A binder at this site on a tail protein from Bacillales has to cover a sheet of greasy side chains while getting along with the charged, polar and aromatic groups around it. Burying the hydrophobic surface is favorable, but any polar group that loses its water needs a new partner.

The target sequence: MPNRSERIIDYSVFLSDQDRYLGTATATLPEITYLVETIKGGGISGEIEAPSPGHTGVMNLSLKWRTMEKEAVELMAPKVHMLTLRASIQTFNTSTAEYNESALKITVRARPLGLSLGNLEPATTMETTNNFSVSYLMVELNGERILEIDKYNYVHRVFDKDYLEITKRNLAL

The starting design, an 82-residue minibinder: SKEVKKEKKELKKNFKQLEKELREIAKKGKGPLEQLAMMLAQTIFKAFASSDEVFKFKKEDLKELKEVKEESQKVIEKIKNN

The predicted pose of the binder on its target:
Amino acid sequence: MPNRSERIIDYSVFLSDQDRYLGTATATLPEITYLVETIKGGGISGEIEAPSPGHTGVMNLSLKWRTMEKEAVELMAPKVHMLTLRASIQTFNTSTAEYNESALKITVRARPLGLSLGNLEPATTMETTNNFSVSYLMVELNGERILEIDKYNYVHRVFDKDYLEITKRNLAL
Amino acid sequence: SKEVKKEKKELKKNFKQLEKELREIAKKGKGPLEQLAMMLAQTIFKAFASSDEVFKFKKEDLKELKEVKEESQKVIEKIKNN
């Protein structure tokens, strides 16, 4: 049986504002963390730690390219890039004995943090890596929005529900 | 309300269980579905567990959280049936 830990899934990467294909890369997607605030008072003796709504920790994206070097340098331009990562995911349904395809689309607003040029050795693949700071992350599965985080507009949505909106309503009361 | 407090406890238990399931899926590999499972697990646990201690949810807010639970379960089922 194939070992899932050995499967490498590449994304097709596009510059979203121009629909321009940039190349194929493996990606290290952002970790989602919350900054913790200490809240004093509120009828409880001492301090309470709680997530700060709208204040996620640093979100980073890393793209390790298979096919390009010029586009990786272009992405070092000191501006926010809108990137779309697309993957077609093949799943097997054991109940129907059929393969199914799912379209995964990840949209980010990304600011360059650095570029690592790979090694130029015979018989090796050059592994150029772009690293980005991410301020916006949206994940769609078959066109359905699964996750949306926008640090500047205070959006934190899981499916159709914005957790920040729920928290804001409770804080106002 | 005693009824709302009981519903919060049950919902928190359900989200903790969903987080565990999503994290187990994420450990099976490094593919896009495993990455999605990890991102959902990170979001569900932190948002709900902390909100219950600091913010008082109204009854209608619990309905919305139950809907997120149901949608998360559908995603888990899709992944498990692959």

All structures and outcomes here are model predictions, and experiments might show different effects on binding. The binder met the target mainly through its second and third helices. Each variant carried mutations in the binder and was compared with the working design, the best one up to that point.

The first variant was E53→R, at a helix 2 position with no steady contact with the target. It ranked worse, and the model could not place it with confidence. The contacts do not explain why this charge reversal mattered.

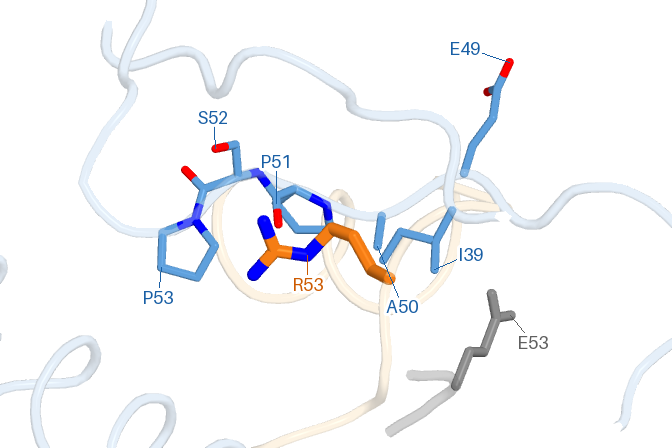
E53→R near target E49 and P51 to P53, with the old side chain in gray, the new one in orange and target residues in blue. Dashes in these pictures mark polar contacts in a single prediction; a bond that most other predictions lack is treated as absent in the text.

E71→I replaced a helix 3 glutamate that lay against target F159, close to the like charge of target E144. This variant came out behind in the prediction, with no reliable pose. Removing a repulsion was evidently not enough, perhaps because a branched, nonpolar side chain suited this charged edge poorly.

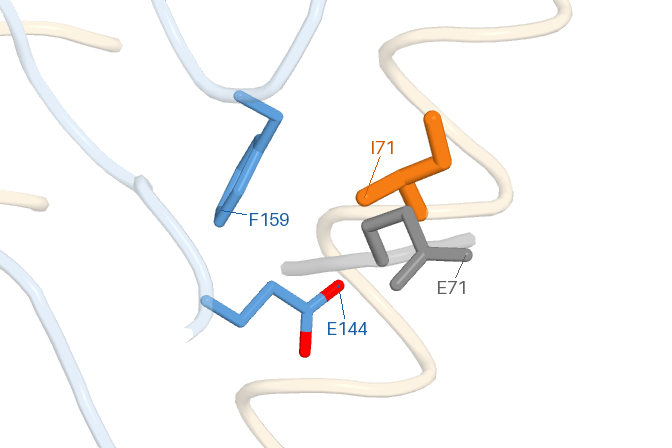
E71→I with target E144 and F159.

Q35→L/Q42→A changed two glutamines on helix 2. Q35 had touched target L29 and hydrogen-bonded to target Y11 and the A27 backbone, while Q42 had rested on target E31 and I32 and bonded to the I32 backbone. The model judged the variant less likely to bind and gave no trustworthy placement. Neither new side chain can form hydrogen bonds, a plausible cause, though the blame cannot be divided.

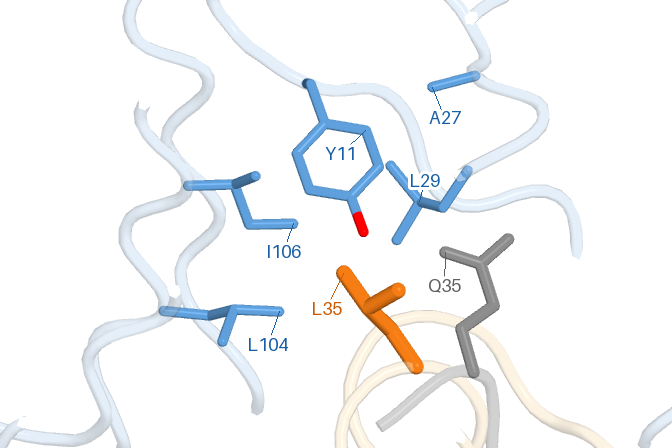
Q35→L with target Y11, A27 and L29.

In helix 3, D61→L altered an aspartate that touched target I166, formed a salt bridge with target R169 and hydrogen-bonded to target N170. The mutation was expected to hurt, and the pose became uncertain. Leucine might suit the isoleucine, but it has nothing to offer either polar partner.

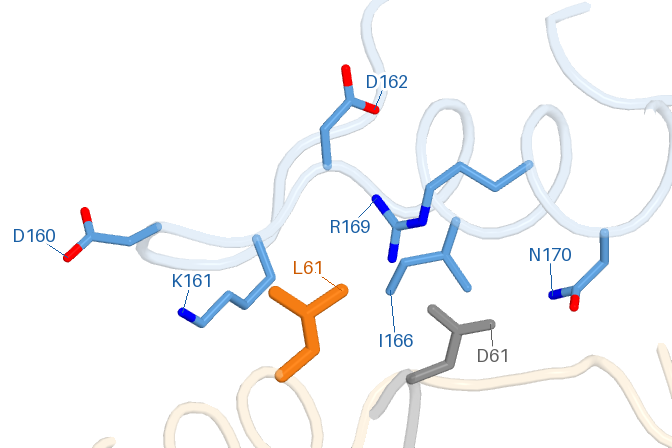
D61→L with target I166, R169 and N170.

L40→F/S50→D involved two helix 2 residues: L40 sat on target I146, and S50 only grazed target P51. The pair ranked worse, leaving no dependable pose. The ring may have crowded the interface, or the aspartate may have been poorly hydrated beside the proline.

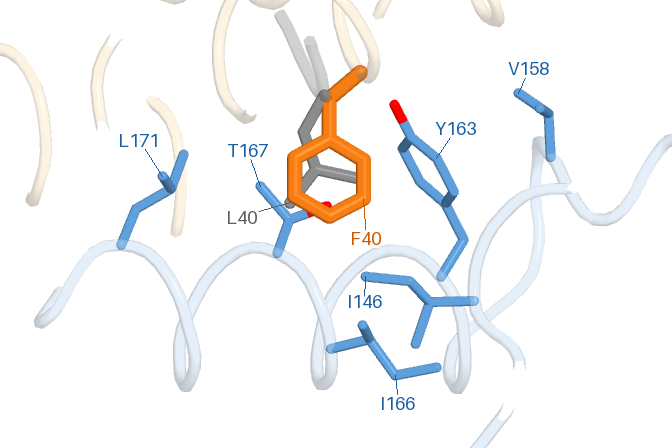
L40→F with target I146, V158 and Y163.

V54→L lengthened a helix 2 side chain that had no lasting target contact. The prediction was essentially unchanged, so valine stayed. Leucine just brushed target T167 and N170, and binder N82 gained a backbone hydrogen bond to target T91. Such glancing contact probably buried too little surface to matter.

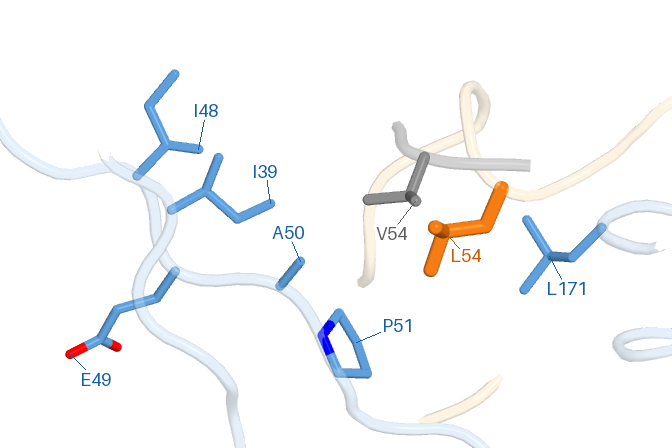
V54→L with target I48, P51 and L171.

E64→D shortened a helix 3 acid that leaned on target K161 and formed a salt bridge with target R169. The modelled interaction got stronger, and this variant became the working design. Aspartate still touched K161 and now made its salt bridge there. Binder L36 gained target L141, while binder L65 and V68 lost target Y163 and V158, respectively. The shorter acid may have paired more easily with the lysine, although the scattered changes leave the cause uncertain.

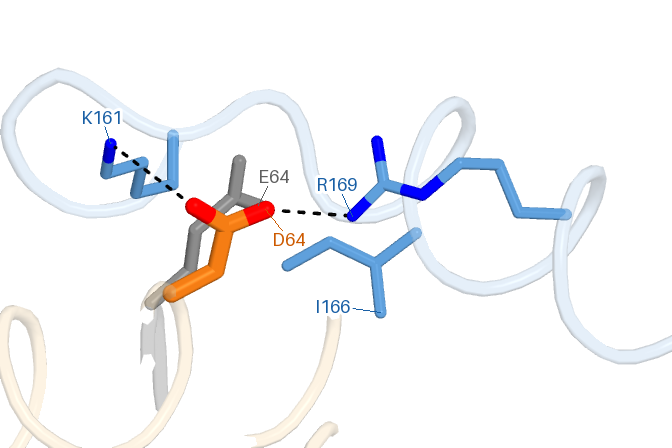
E64→D with target K161, I166 and R169.

T43→A trimmed a residue in the middle of helix 2 that nestled against target I32 and L147. By the model, this variant was less likely to bind, and it had no clear pose. Alanine probably left unfilled the space that threonine had occupied between those hydrophobic side chains.

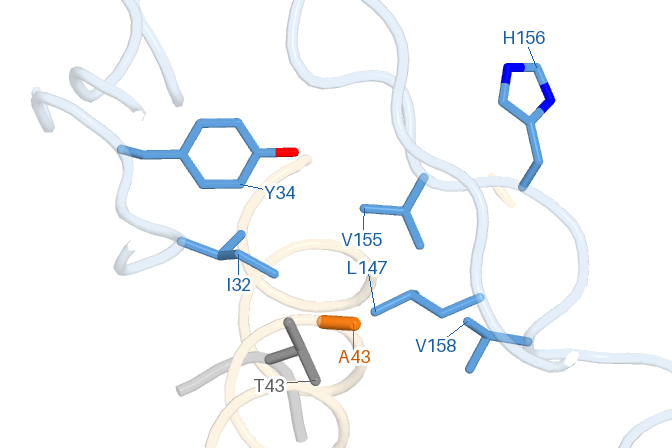
T43→A with target I32, L147 and H156.

L33→D/A47→I changed helix 2 at separate points. L33 had covered target I89, and A47 had lain against target Y163, hydrogen-bonding to it through its own backbone. The variant came out behind in the prediction and could not be positioned reliably. A charge against isoleucine and added bulk against tyrosine are both reasonable suspects.

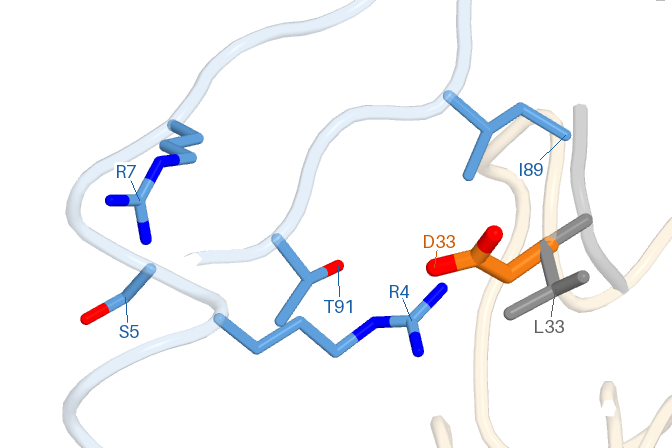
L33→D with target R7, I89 and T91.

E71→M returned to the glutamate beside target F159 and E144. It ranked worse. Methionine reached target V158, F159 and K161, but with the binder in a different pose. As with isoleucine, simply exchanging the acid for a hydrophobic group did not seem to be what this edge needed.

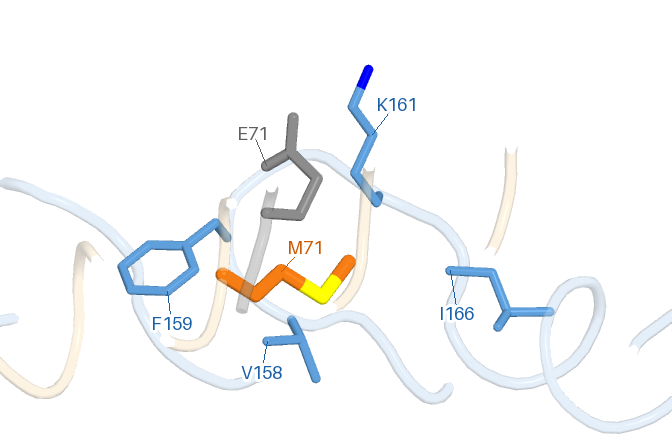
E71→M with target V158, F159 and K161.

S50→A/E71→K took the hydroxyl from the serine grazing target P51 and reversed the charge of the glutamate near target F159 and E144. The modelled interaction got much stronger, and both mutations joined D64 in the working design. A50 settled against target P51, S52 and P53, while K71 kept the F159 contact and formed a salt bridge with target D160. Binder L40 also reached F159, and binder F57 and L65 met target Y163, although binder E67 lost its salt bridge to target K161.

Lysine offers both a hydrocarbon stem for the ring and a positive tip for the nearby acids, which isoleucine and methionine could not do. Alanine suits a helix and can approach prolines without burying a hydroxyl. Both may have helped, but neither was tested alone.

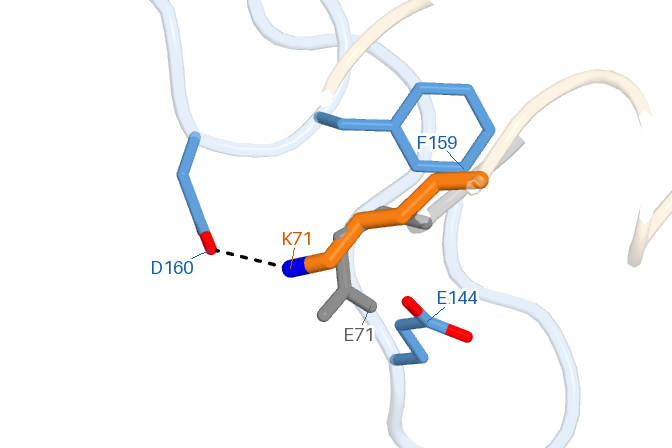
E71→K with target E144, F159 and D160.

K46→L replaced a helix 2 lysine lying along target Y34. The variant fell far behind in the prediction. Leucine touched target I32, T33, Y34 and H156 and had a backbone hydrogen bond to Y34, but binder A50 lost target S52 and binder S51 lost target Y163. The local gain may have come at the cost of seating the rest of the helix.

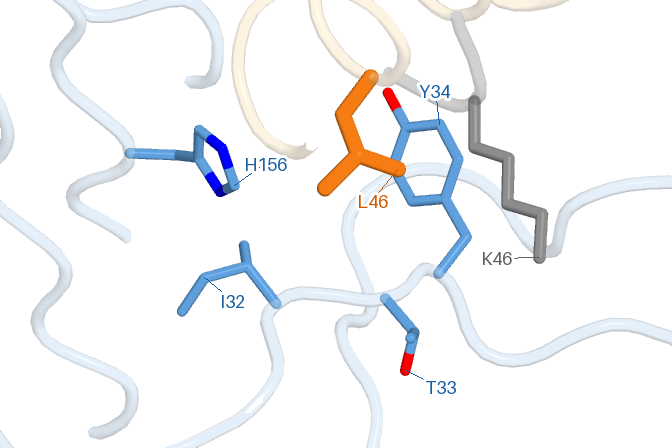
K46→L with target I32, T33, Y34 and H156.

K71→Y put a ring in place of the lysine that touched target F159 and paired with target D160. This was expected to hurt badly, and no convincing pose emerged. Tyrosine cannot make the salt bridge. Together with the isoleucine and methionine results, this suggested that positive charge mattered here.

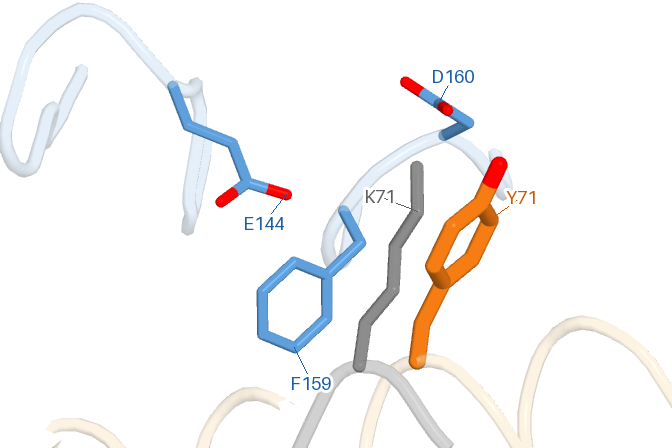
K71→Y with target E144, F159 and D160.

K46→E/A50→V changed the lysine on target Y34 and the alanine on target P51 to P53. The modelled interaction got much weaker. Glutamate still touched Y34, but valine only skimmed P53. Binder L40 lost target I146, and binder P32 shifted from target I8 to I9. Valine may have been too bulky to sit close to the loop, though the charge reversal could also have been responsible.

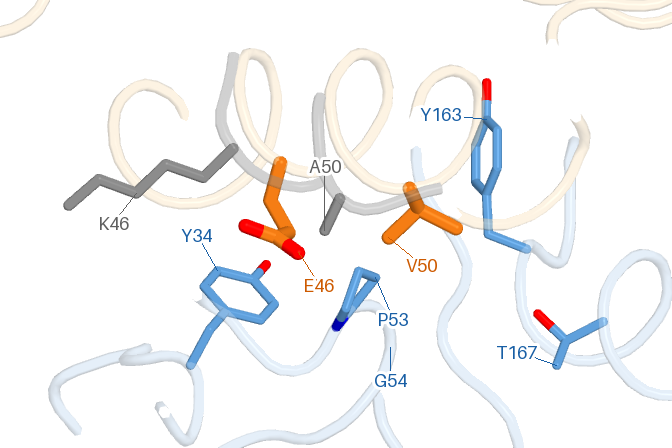
A50→V and K46→E with target Y34, P53 and Y163.

A47→E enlarged and charged the alanine facing target Y163. It ranked far worse. The Y163 contact survived and binder P32 gained target I9, but binder A50 lost target S52. The glutamate found no salt bridge, and this spot probably favored a small side chain, which would also fit the earlier variant containing isoleucine.

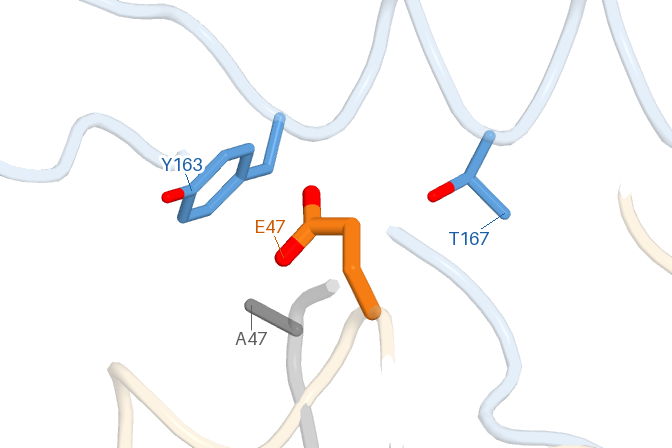
A47→E with target Y163 and T167.

L36→I swapped in an isomer at a helix 2 position resting on target L141 and I146. The variant ranked about level, and leucine was retained. Isoleucine contacted target L104 and V139 instead. Nearby contacts rearranged, with binder Q35 losing its hydrogen bond to target Y11 and gaining one to the target L29 backbone. The broad hydrophobic patch apparently accepted either shape.

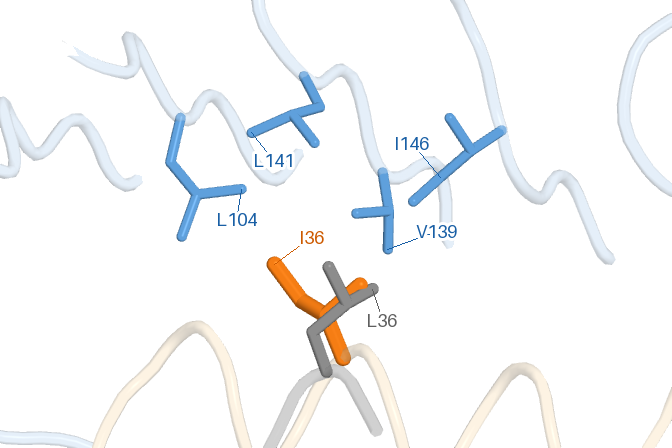
L36→I with target L104, V139, L141 and I146.

E34→A/F55→R, both in helix 2, changed a glutamate without steady target contact and a phenylalanine lying on target I166 and T167. The model found this variant much less likely to bind. A34 stayed clear of the target, while R55 touched I166 and hydrogen-bonded to T167. Binder L36, A50 and S51 lost target I146, S52 and Y163, respectively. Losing the aromatic ring is the likelier cause, but it was not isolated.

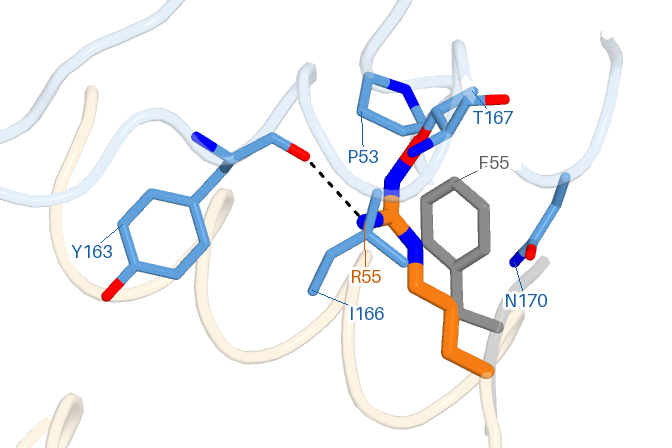
F55→R with target Y163, I166 and T167.

Q42→F/V54→I altered the glutamine that touched target E31 and bonded to the target I32 backbone, along with a valine that made no steady contact. The pair came out far behind in the prediction. The pose shifted, F42 barely reached target I32 and Y34, and I54 remained out of contact. Binder L40, K46 and A50 lost target F159, Y34 and S52, respectively. Since position 54 had tolerated leucine, suspicion falls mainly on the lost hydrogen bond from Q42.

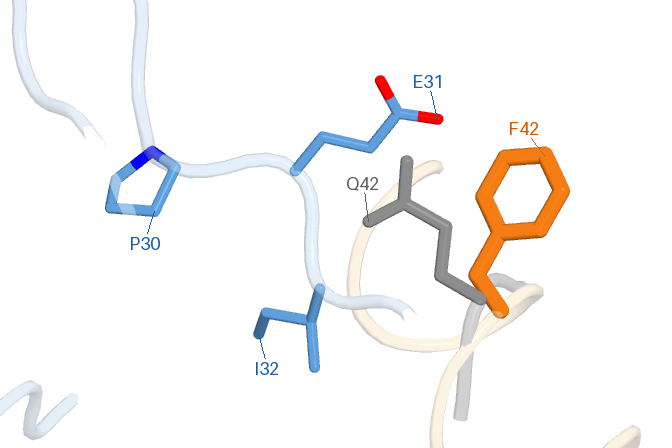
Q42→F with target P30, E31 and I32.

The best design overall carried S50→A/E64→D/E71→K. It ranked far better than the start and had a confidently predicted interface, although D64 was no longer among its steady contacts.

Its sequence: SKEVKKEKKELKKNFKQLEKELREIAKKGKGPLEQLAMMLAQTIFKAFAASDEVFKFKKEDLKDLKEVKEKSQKVIEKIKNN

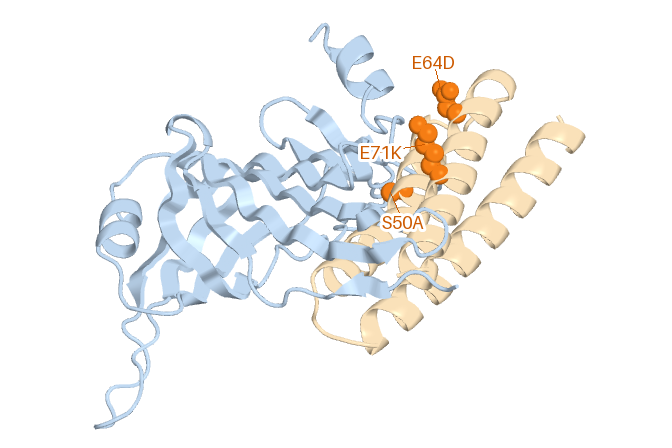
The final complex, with the target in pale blue, the binder in pale orange and the side chains that differ from the start as orange spheres.

For this target, the predictions favor a helix with a hydrophobic face formed by binder P32, L33, L36, M39 and L40, covering target residues such as Y11, I89, V139, L141 and I146. Leucine and isoleucine serve about equally at 36, and threonine is preferred to alanine at 43. Binder Q35 and Q42 supply hydrogen bonds to the target backbone. Farther along, the model favors lysine at 46 beside target Y34, alanine at 47 against target Y163, alanine at 50 against the target's proline loop, and phenylalanine at 55 on target I166, though several of these preferences rest on paired mutations.

On helix 3, the predictions favor matching the target's charges, with aspartate at 61 and 64 and, above all, lysine at 71, lying on target F159 and pairing with target D160. They argue against bulk or charge at 47 and 50, and against trading polar side chains at the rim for hydrophobic ones, even when the trade adds contacts.